Our target is a QdtA cupin domain-containing protein, a sugar 3,4-ketoisomerase from the Parcubacteria group: MPMYPTVDTVVEFHARGPWKTKSGGELSVAFALPIEIIMSHYFNYVANELARVPEDIRGLRMYISRGFKKGSIGGTEFHRVREEFVFGLEGRLRWWCDDVYGNRKEWILKPGFGLWMHPYILHSYEVLEENSGLIVIANTLFNPENPATHDTYSQEEFSELRLSLTRCAEEKL

We start from this 78-residue minibinder: SDNPKHGELIEKDLKKLKDGSFRLKITFTDLDTGEELARIEVIYRIEDGKITVIKETKSPVDEEKLKELEAILAAFLN

Here is the predicted structure of the unmutated complex.
Amino acid sequence: MPMYPTVDTVVEFHARGPWKTKSGGELSVAFALPIEIIMSHYFNYVANELARVPEDIRGLRMYISRGFKKGSIGGTEFHRVREEFVFGLEGRLRWWCDDVYGNRKEWILKPGFGLWMHPYILHSYEVLEENSGLIVIANTLFNPENPATHDTYSQEEFSELRLSLTRCAEEKL
Amino acid sequence: SDNPKHGELIEKDLKKLKDGSFRLKITFTDLDTGEELARIEVIYRIEDGKITVIKETKSPVDEEKLKELEAILAAFLN
Repeated sequence: MPMYPTVDTVVEFHARGPWKTKSGGELSVAFALPIEIIMSHYFNYVANELARVPEDIRGLRMYISRGFKKGSIGGTEFHRVREEFVFGLEGRLRWWCDDVYGNRKEWILKPGFGLWMHPYILHSYEVLEENSGLIVIANTLFNPENPATHDTYSQEEFSELRLSLTRCAEEKL
Repeated sequence: SDNPKHGELIEKDLKKLKDGSFRLKITFTDLDTGEELARIEVIYRIEDGKITVIKETKSPVDEEKLKELEAILAAFLN
């Protein structure tokens, strides 16, 4: 296995449904994973890794972000600990990821589609439709009042990581 | 990502506390102005499959947005 994840480790989810319900509504299933995998990644993983995660960001975070302006660019960032599931809520976003090895993959994030991204995956998006929105589930919280605990890193920091891996490989010759 | 730049952000943070209780924090933020428009914080325990609310705090700036968060809380506690 490579030392860091590649873009091929990004997991795609396709919702199943919708189905009509007896109450007159609809049911769609965004993803279904074995409970052991969920517990390993969110509960048992969190329990084992929280010794390295500052106390004030230990937890589960889910958010809805909506009302996006067409043409906006967002993200261009990566995390060192945080895992994120992102799902299309409304409209469409162009979503792309880069890994530290220089590979890139691109998707359209829209209702019924989602991605699971691991740490060290640089992710960016462009809003393709007015009033687009997304849902995110993350295995760390975010405390804007304590910058020392922020787990979001810039493209410049990603480029520095890439360069350090190149230098390390050259020195082992 | 934790840095959306535009629109509305509805955020739900769940943390298990050391005493076995849980803190749920729900916020509504207008990202275009940077203003938090509503917040609800709840501390609760699960005992015998039942949720018992220990503490609840509400910080309304916008009553309509607070009502939206109250609906989210009600669905969560149900």

Every structure and binding effect we discuss is a model's prediction, and none comes from an experiment.

The site centers on a target strand running through L60, R61, M62, Y63, I64, S65 and R66. The binder lays its first strand alongside, with residues 8, 10, 12 and 14 pairing backbone to backbone. Its N-terminal loop reaches toward the target's S72, E77 and R82, while its K15 forms a salt bridge with the target's E55. In each round we compare a variant with the best design so far, which we call the reference.

## Round 1: E11D

We begin in the binder's first strand, where E11 rests against the target's R61 and Y63 and forms a salt bridge with R61. Shortening it to aspartate is predicted to improve binding, so E11D enters the reference. D11 keeps both the salt bridge and the contact with Y63. A shorter acid may hold the same charge pair with less flexibility to give up.

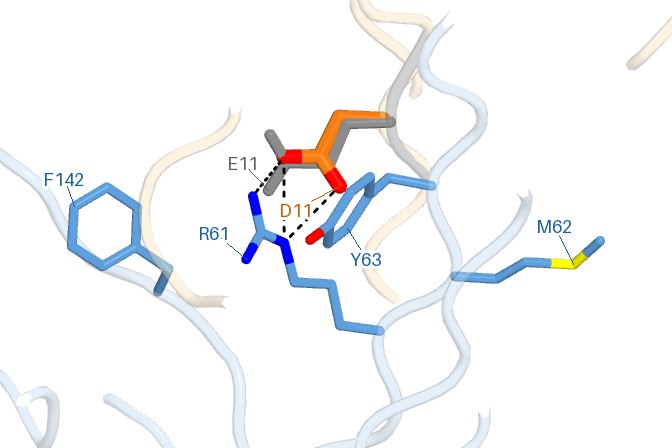
E11D with the target's R61, M62, Y63 and F142; in the close-ups, old side chains are gray, new ones orange and target residues blue. Only one of the repeated predictions is pictured each time, with dashes for its possible hydrogen bonds; the text follows the consensus of the predictions, so the two can differ.

## Round 2: K5R

K5, in the binder's N-terminal loop, only grazes the target's E77. Arginine here ranks far worse, and the complex can no longer be placed reliably. The charge is unchanged, and so faint a contact does not explain the loss.

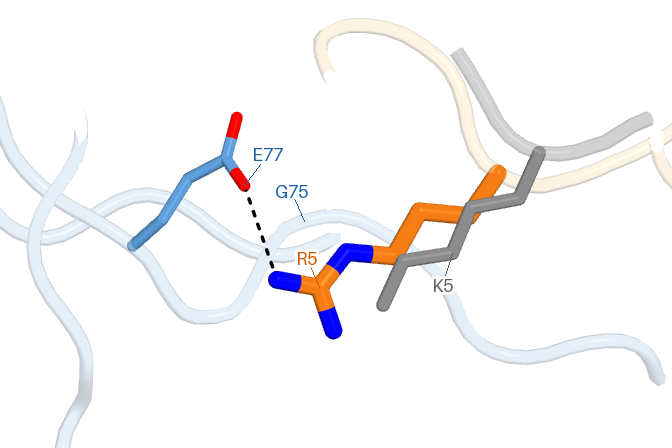
K5R beside the target's G75 and E77.

## Round 3: S1N+D2E+K5T

These replacements all fall in that loop. S1 hydrogen bonds to the target's Y63, E84 and E77, D2 pairs with R82 and touches F142 and T152, and K5 brushes E77. The combination is computed to be unfavorable. It yields no dependable structure, and we cannot tell which replacement is responsible.

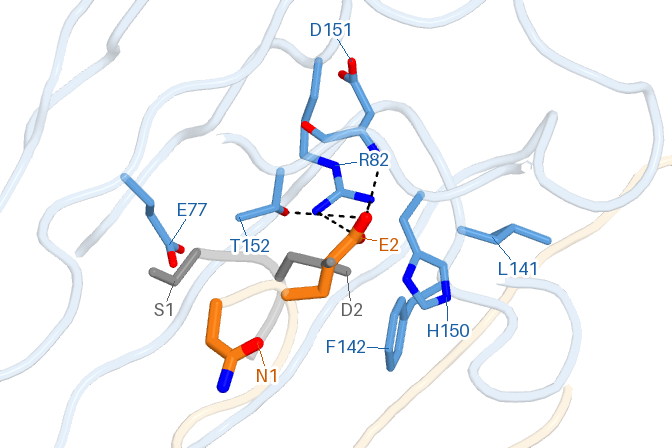
S1N+D2E with target residues including E77, R82, F142 and T152.

## Round 4: D13V

Back on the binder's strand, D13 lies against the target's L141. Valine is predicted to impair binding severely, leaving the binder's position uncertain. A hydrophobic residue might seem a natural partner for leucine, but this short, branched one may fit poorly, and it cannot form side-chain hydrogen bonds.

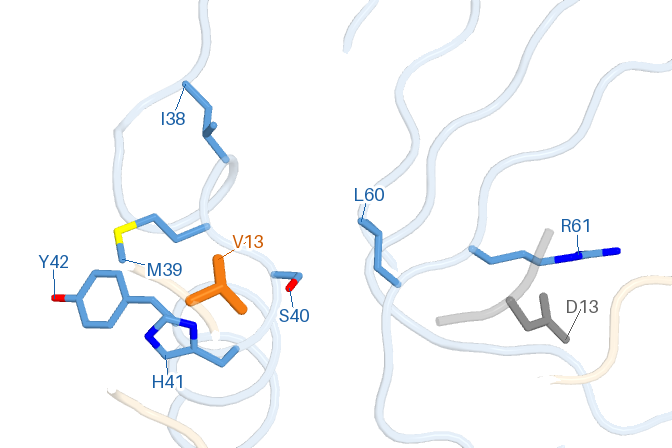
D13V, overlaid on the earlier design's pose, with target residues including Y42, L60 and R61.

## Round 5: D13N

Now the same D13, next to the target's L141, becomes asparagine, a neutral amide of similar size. This ranks far worse, again without a trustworthy complex. Keeping the shape and polarity is apparently not enough, though the contacts do not tell us why.

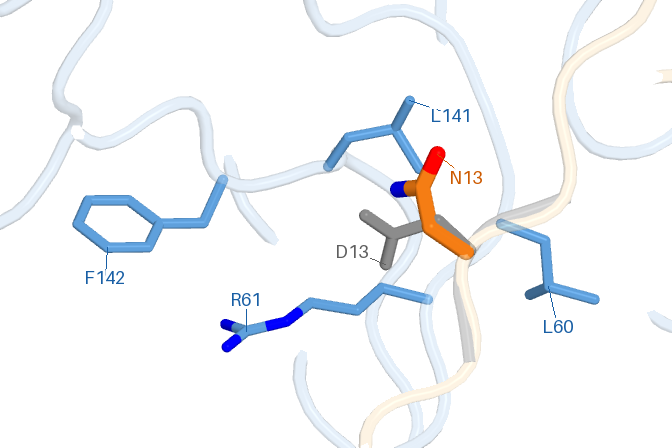
D13N, overlaid on the earlier design's pose, with the target's L60, R61, L141 and F142.

## Round 6: L14P

The binder's L14 pairs through its backbone with the target's L60. Proline is computed to be strongly unfavorable, and no reliable binding mode emerges. Proline lacks a backbone NH and restricts the chain's geometry, so it probably disrupts this end of the strand pairing.

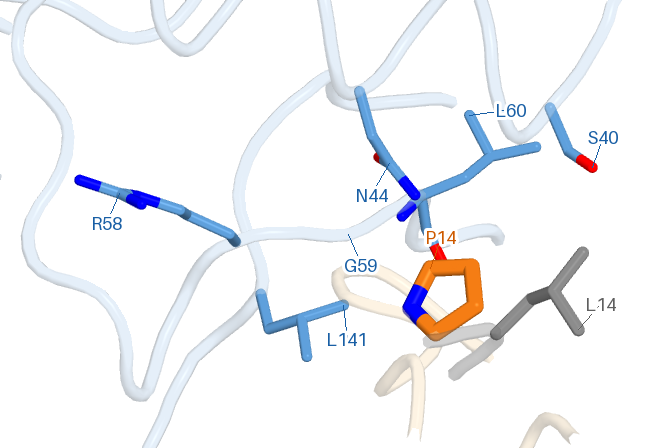
L14P, overlaid on the earlier design's pose, with target residues including R58, G59, L60 and L141.

## Round 7: E68K

From the binder's helix, E68 makes a salt bridge with the target's R66. Reversing its charge is predicted to impair binding greatly. We have no credible structure to inspect, but the likely reason is that an attraction to arginine has become a repulsion.

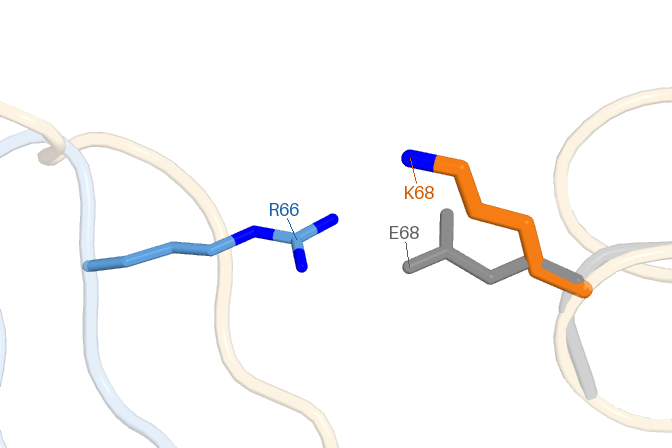
The binder's E68K, overlaid on the earlier design's pose, with the target's R66.

## Round 8: L9N

L9, on the binder's strand, leans on the target's Y63. With asparagine, the design ranks about the same, and we keep the reference. N9 hydrogen bonds to the target's S65 and the backbone of I64. The binder's loop gains contacts with F68, K69 and Y125 but loses those with E84, R82 and F142, so gains and losses may cancel.

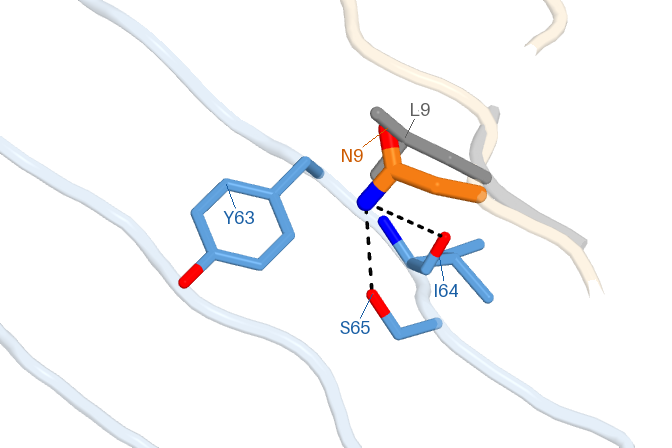
L9N with the target's Y63, I64 and S65.

## Round 9: D13Q

We return to the binder's D13, beside the target's L141, and try glutamine. It ranks better, and D13Q joins E11D in the reference. Q13 lies against the target's R61, L141 and F142 and hydrogen bonds to the F142 backbone. Reach seems to matter: glutamine carries its amide one carbon farther than asparagine, while valine has neither the length nor the polar tip.

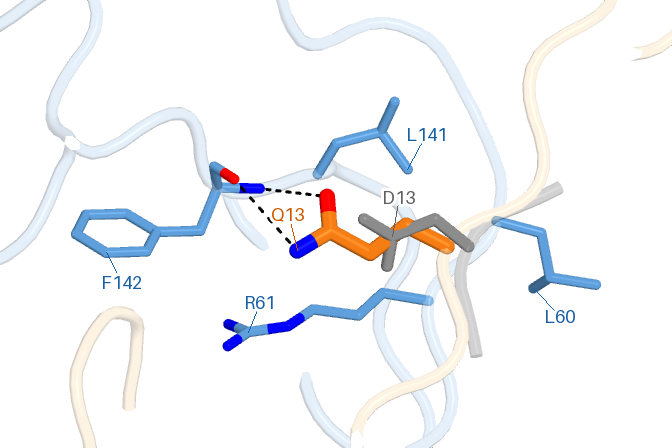
D13Q with the target's L60, R61, L141 and F142.

## Round 10: S1N

Here S1N comes alone, replacing a serine that hydrogen bonds to the target's Y63, E84 and E77. Predicted binding is essentially unchanged, and the reference stands. N1 makes only glancing contacts, so those terminal bonds appear dispensable. This points toward D2E or K5T as the trouble in round 3, although the reference has since changed.

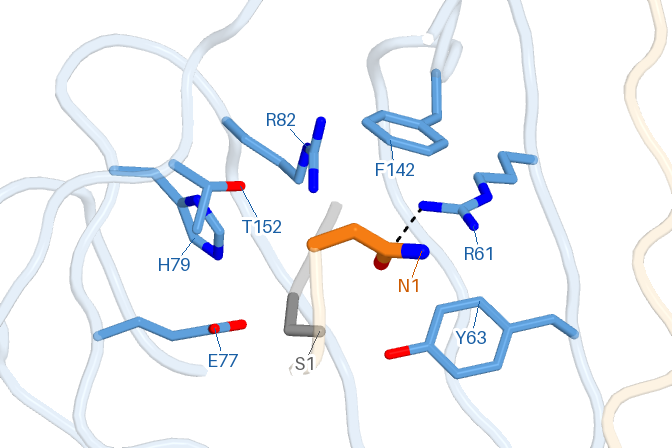
S1N with target residues including Y63, E77, H79 and R82.

## Round 11: P4G

The binder's P4 sits against the target's Y63. Glycine is computed to be roughly neutral, and we do not keep it. G4 has no lasting contact with the target, S1 loses its bonds to Y63 and E84, and D2 loses its salt bridge to R82. This arrangement of the loop probably contributes little.

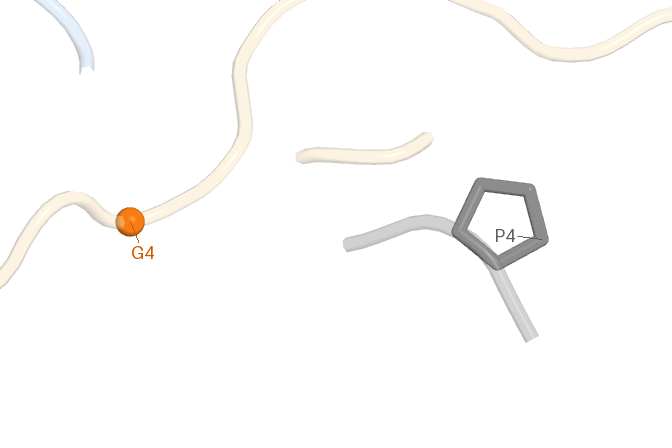
P4G, with the old binder overlaid on the new pose and no target residue near enough to draw.

## Round 12: L9M

Next, the binder's L9, in contact with the target's Y63, becomes methionine. This is predicted to improve binding, and L9M is carried forward. M9 still meets Y63, while the binder's E8 gains packing against R66 and S1 loses its bond to E84. A flexible, sulfur-containing chain may fit the aromatic ring better than leucine, an advantage that asparagine's hydrogen bonds did not provide.

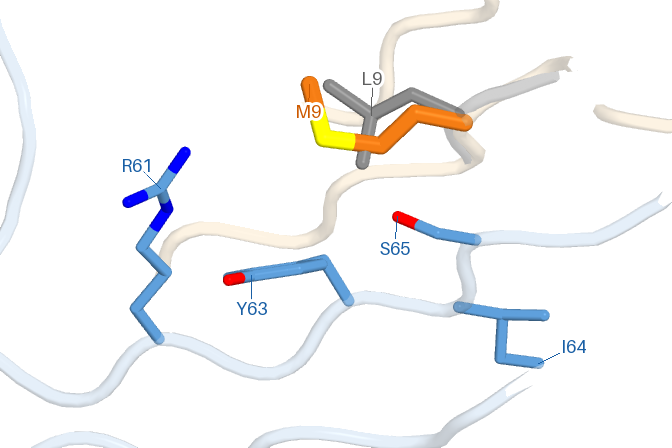
L9M with the target's R61, Y63, I64 and S65.

## Round 13: D11E

The binder's D11 touches the target's R61 and Y63, with a salt bridge to R61. Restoring glutamate ranks worse, so aspartate stays. E11 has the same partners, and the binder's I10 even adds contact with the target's I64. The contacts do not explain the difference, but the preference for the shorter acid agrees with round 1.

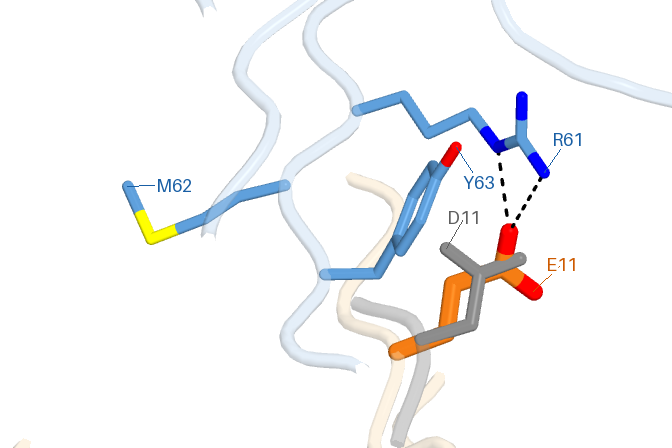
D11E with the target's R61, M62 and Y63.

## Round 14: K5Y+E8M+E68L

The binder's K5 has no persistent partner at this stage, while its E8 and E68 both form salt bridges with the target's R66, and E8 also pairs with that residue's backbone. Together the replacements are computed to be highly unfavorable, with no reliable complex. Removing both acids from R66 is a plausible cause, but position 5 has also proved sensitive.

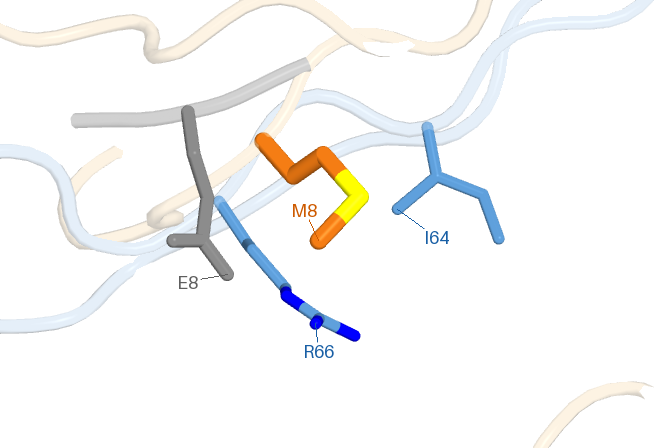
E8M, overlaid on the earlier design's pose, with the target's I64 and R66.

## Round 15: E8M+K12P+Q13Y+F28K

On the binder's first strand, E8 engages the target's R66, K12 pairs with M62, and Q13 meets R61, L141 and F142. F28, on the second strand, just skims R66. The variant ranks far worse, and its placement is uncertain. Proline could break the strand pairing, E8M removes a salt bridge, Q13Y removes the amide, and F28K may disturb the fold. We cannot separate these effects.

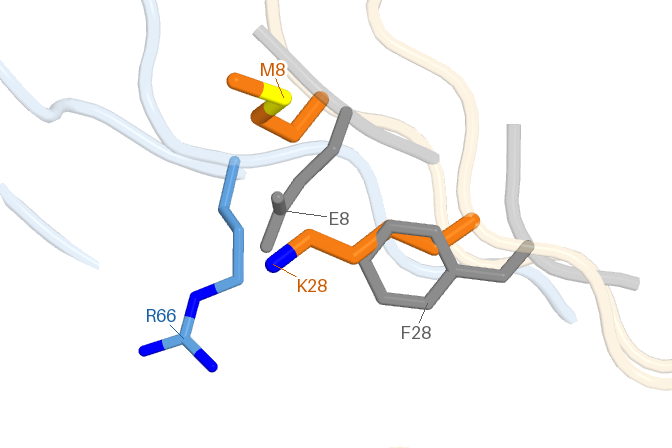
E8M+F28K with the target's R66.

## Round 16: D2N+N3F+K12M

In the current reference, the binder's D2 and N3 hold no stable contacts with the target, and K12 touches M62 and pairs with its backbone. This set is predicted to improve binding, and all three enter the reference. N2 now hydrogen bonds to the target's G75 and E77, F3 rests on Y63, and P4 gains S72. M12 preserves the backbone pairing that proline would threaten. A better-seated loop is a likely explanation, though no single replacement can take the credit.

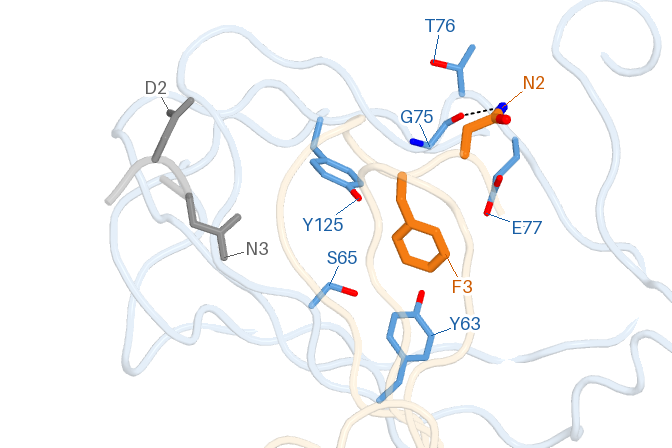
D2N+N3F, with the old binder overlaid on the new pose, among target residues including Y63, G75, E77 and Y125.

## Round 17: H6G+I26L+D32E+G34K

The binder's H6, in the N-terminal loop, lies against the target's K69. I26 in the second strand, D32 in a loop and G34 in the third strand have no regular contact with the target. The combination is computed to be favorable and becomes the reference. G6 only brushes the target's G67 and F68, and the other new residues still have no steady partners. However, the binder's F3 gains F68, and P4 gains I73 and G74. Glycine may let the loop settle closer, or the other replacements may help the fold.

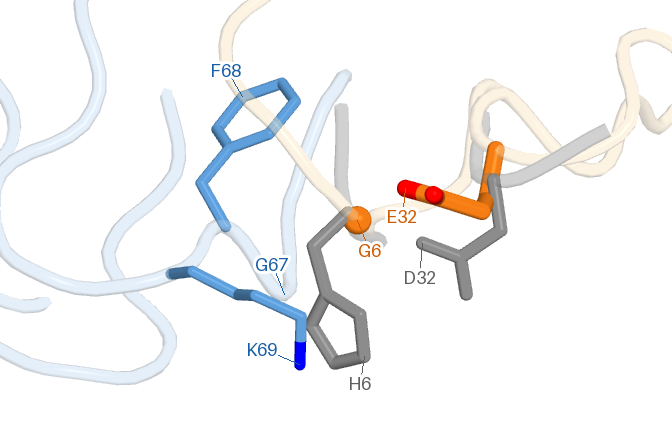
H6G+D32E with the target's G67, F68 and K69.

## Round 18: S1A

The binder's S1 hydrogen bonds to the target's E77. Alanine ranks about level with it, so serine stays. A1 loses the bond and barely reaches E77, which suggests, as S1N did, that this side chain matters little.

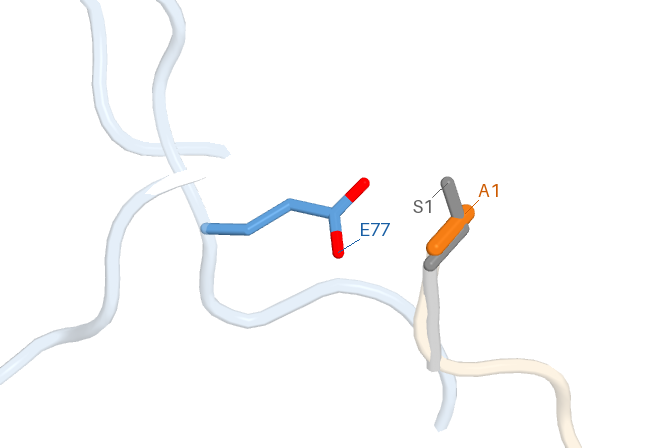
S1A beside the target's E77.

## The resulting design

The best design overall is the reference from round 17, carrying D2N+N3F+H6G+L9M+E11D+K12M+D13Q+I26L+D32E+G34K. It ranks far better than the start, and its interface is predicted with confidence.

Here is its sequence: SNFPKGGEMIDMQLKKLKDGSFRLKLTFTDLETKEELARIEVIYRIEDGKITVIKETKSPVDEEKLKELEAILAAFLN

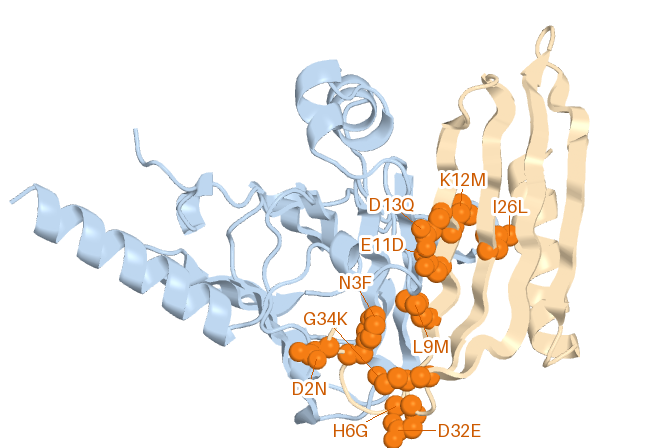
The whole final complex, with the target pale blue, the binder pale orange and side chains that differ from the start as orange spheres.

So what does this target want? The predictions favor a binder strand whose positions 8, 10, 12 and 14 pair with the backbone of the target's R66, I64, M62 and L60, and they argue against proline in that stretch. Between those positions, they favor methionine at 9 against Y63, a short acid at 11 for R61, and glutamine at 13 to reach the F142 backbone, where valine and asparagine fare badly.

Around the strand, the favored design keeps the binder's E8 and E68 paired with the target's R66, and its K15, never varied, paired with E55. Avoid a positive charge at binder position 68, and be wary of removing both acids.

In the N-terminal loop, the predictions favor a group of features that were not shown to help individually: N2 bonding to the target's G75 and E77, an aromatic F3 against Y63 and F68, and a flexible G6. P4, dispensable earlier, ends up nestled among the target's F68, S72, I73, G74, Y125 and V127. Position 1 tolerates the small residues tried, whereas position 5 is best left as lysine: it finishes against the target's K69 and S72, and every variant that replaces it ranks worse.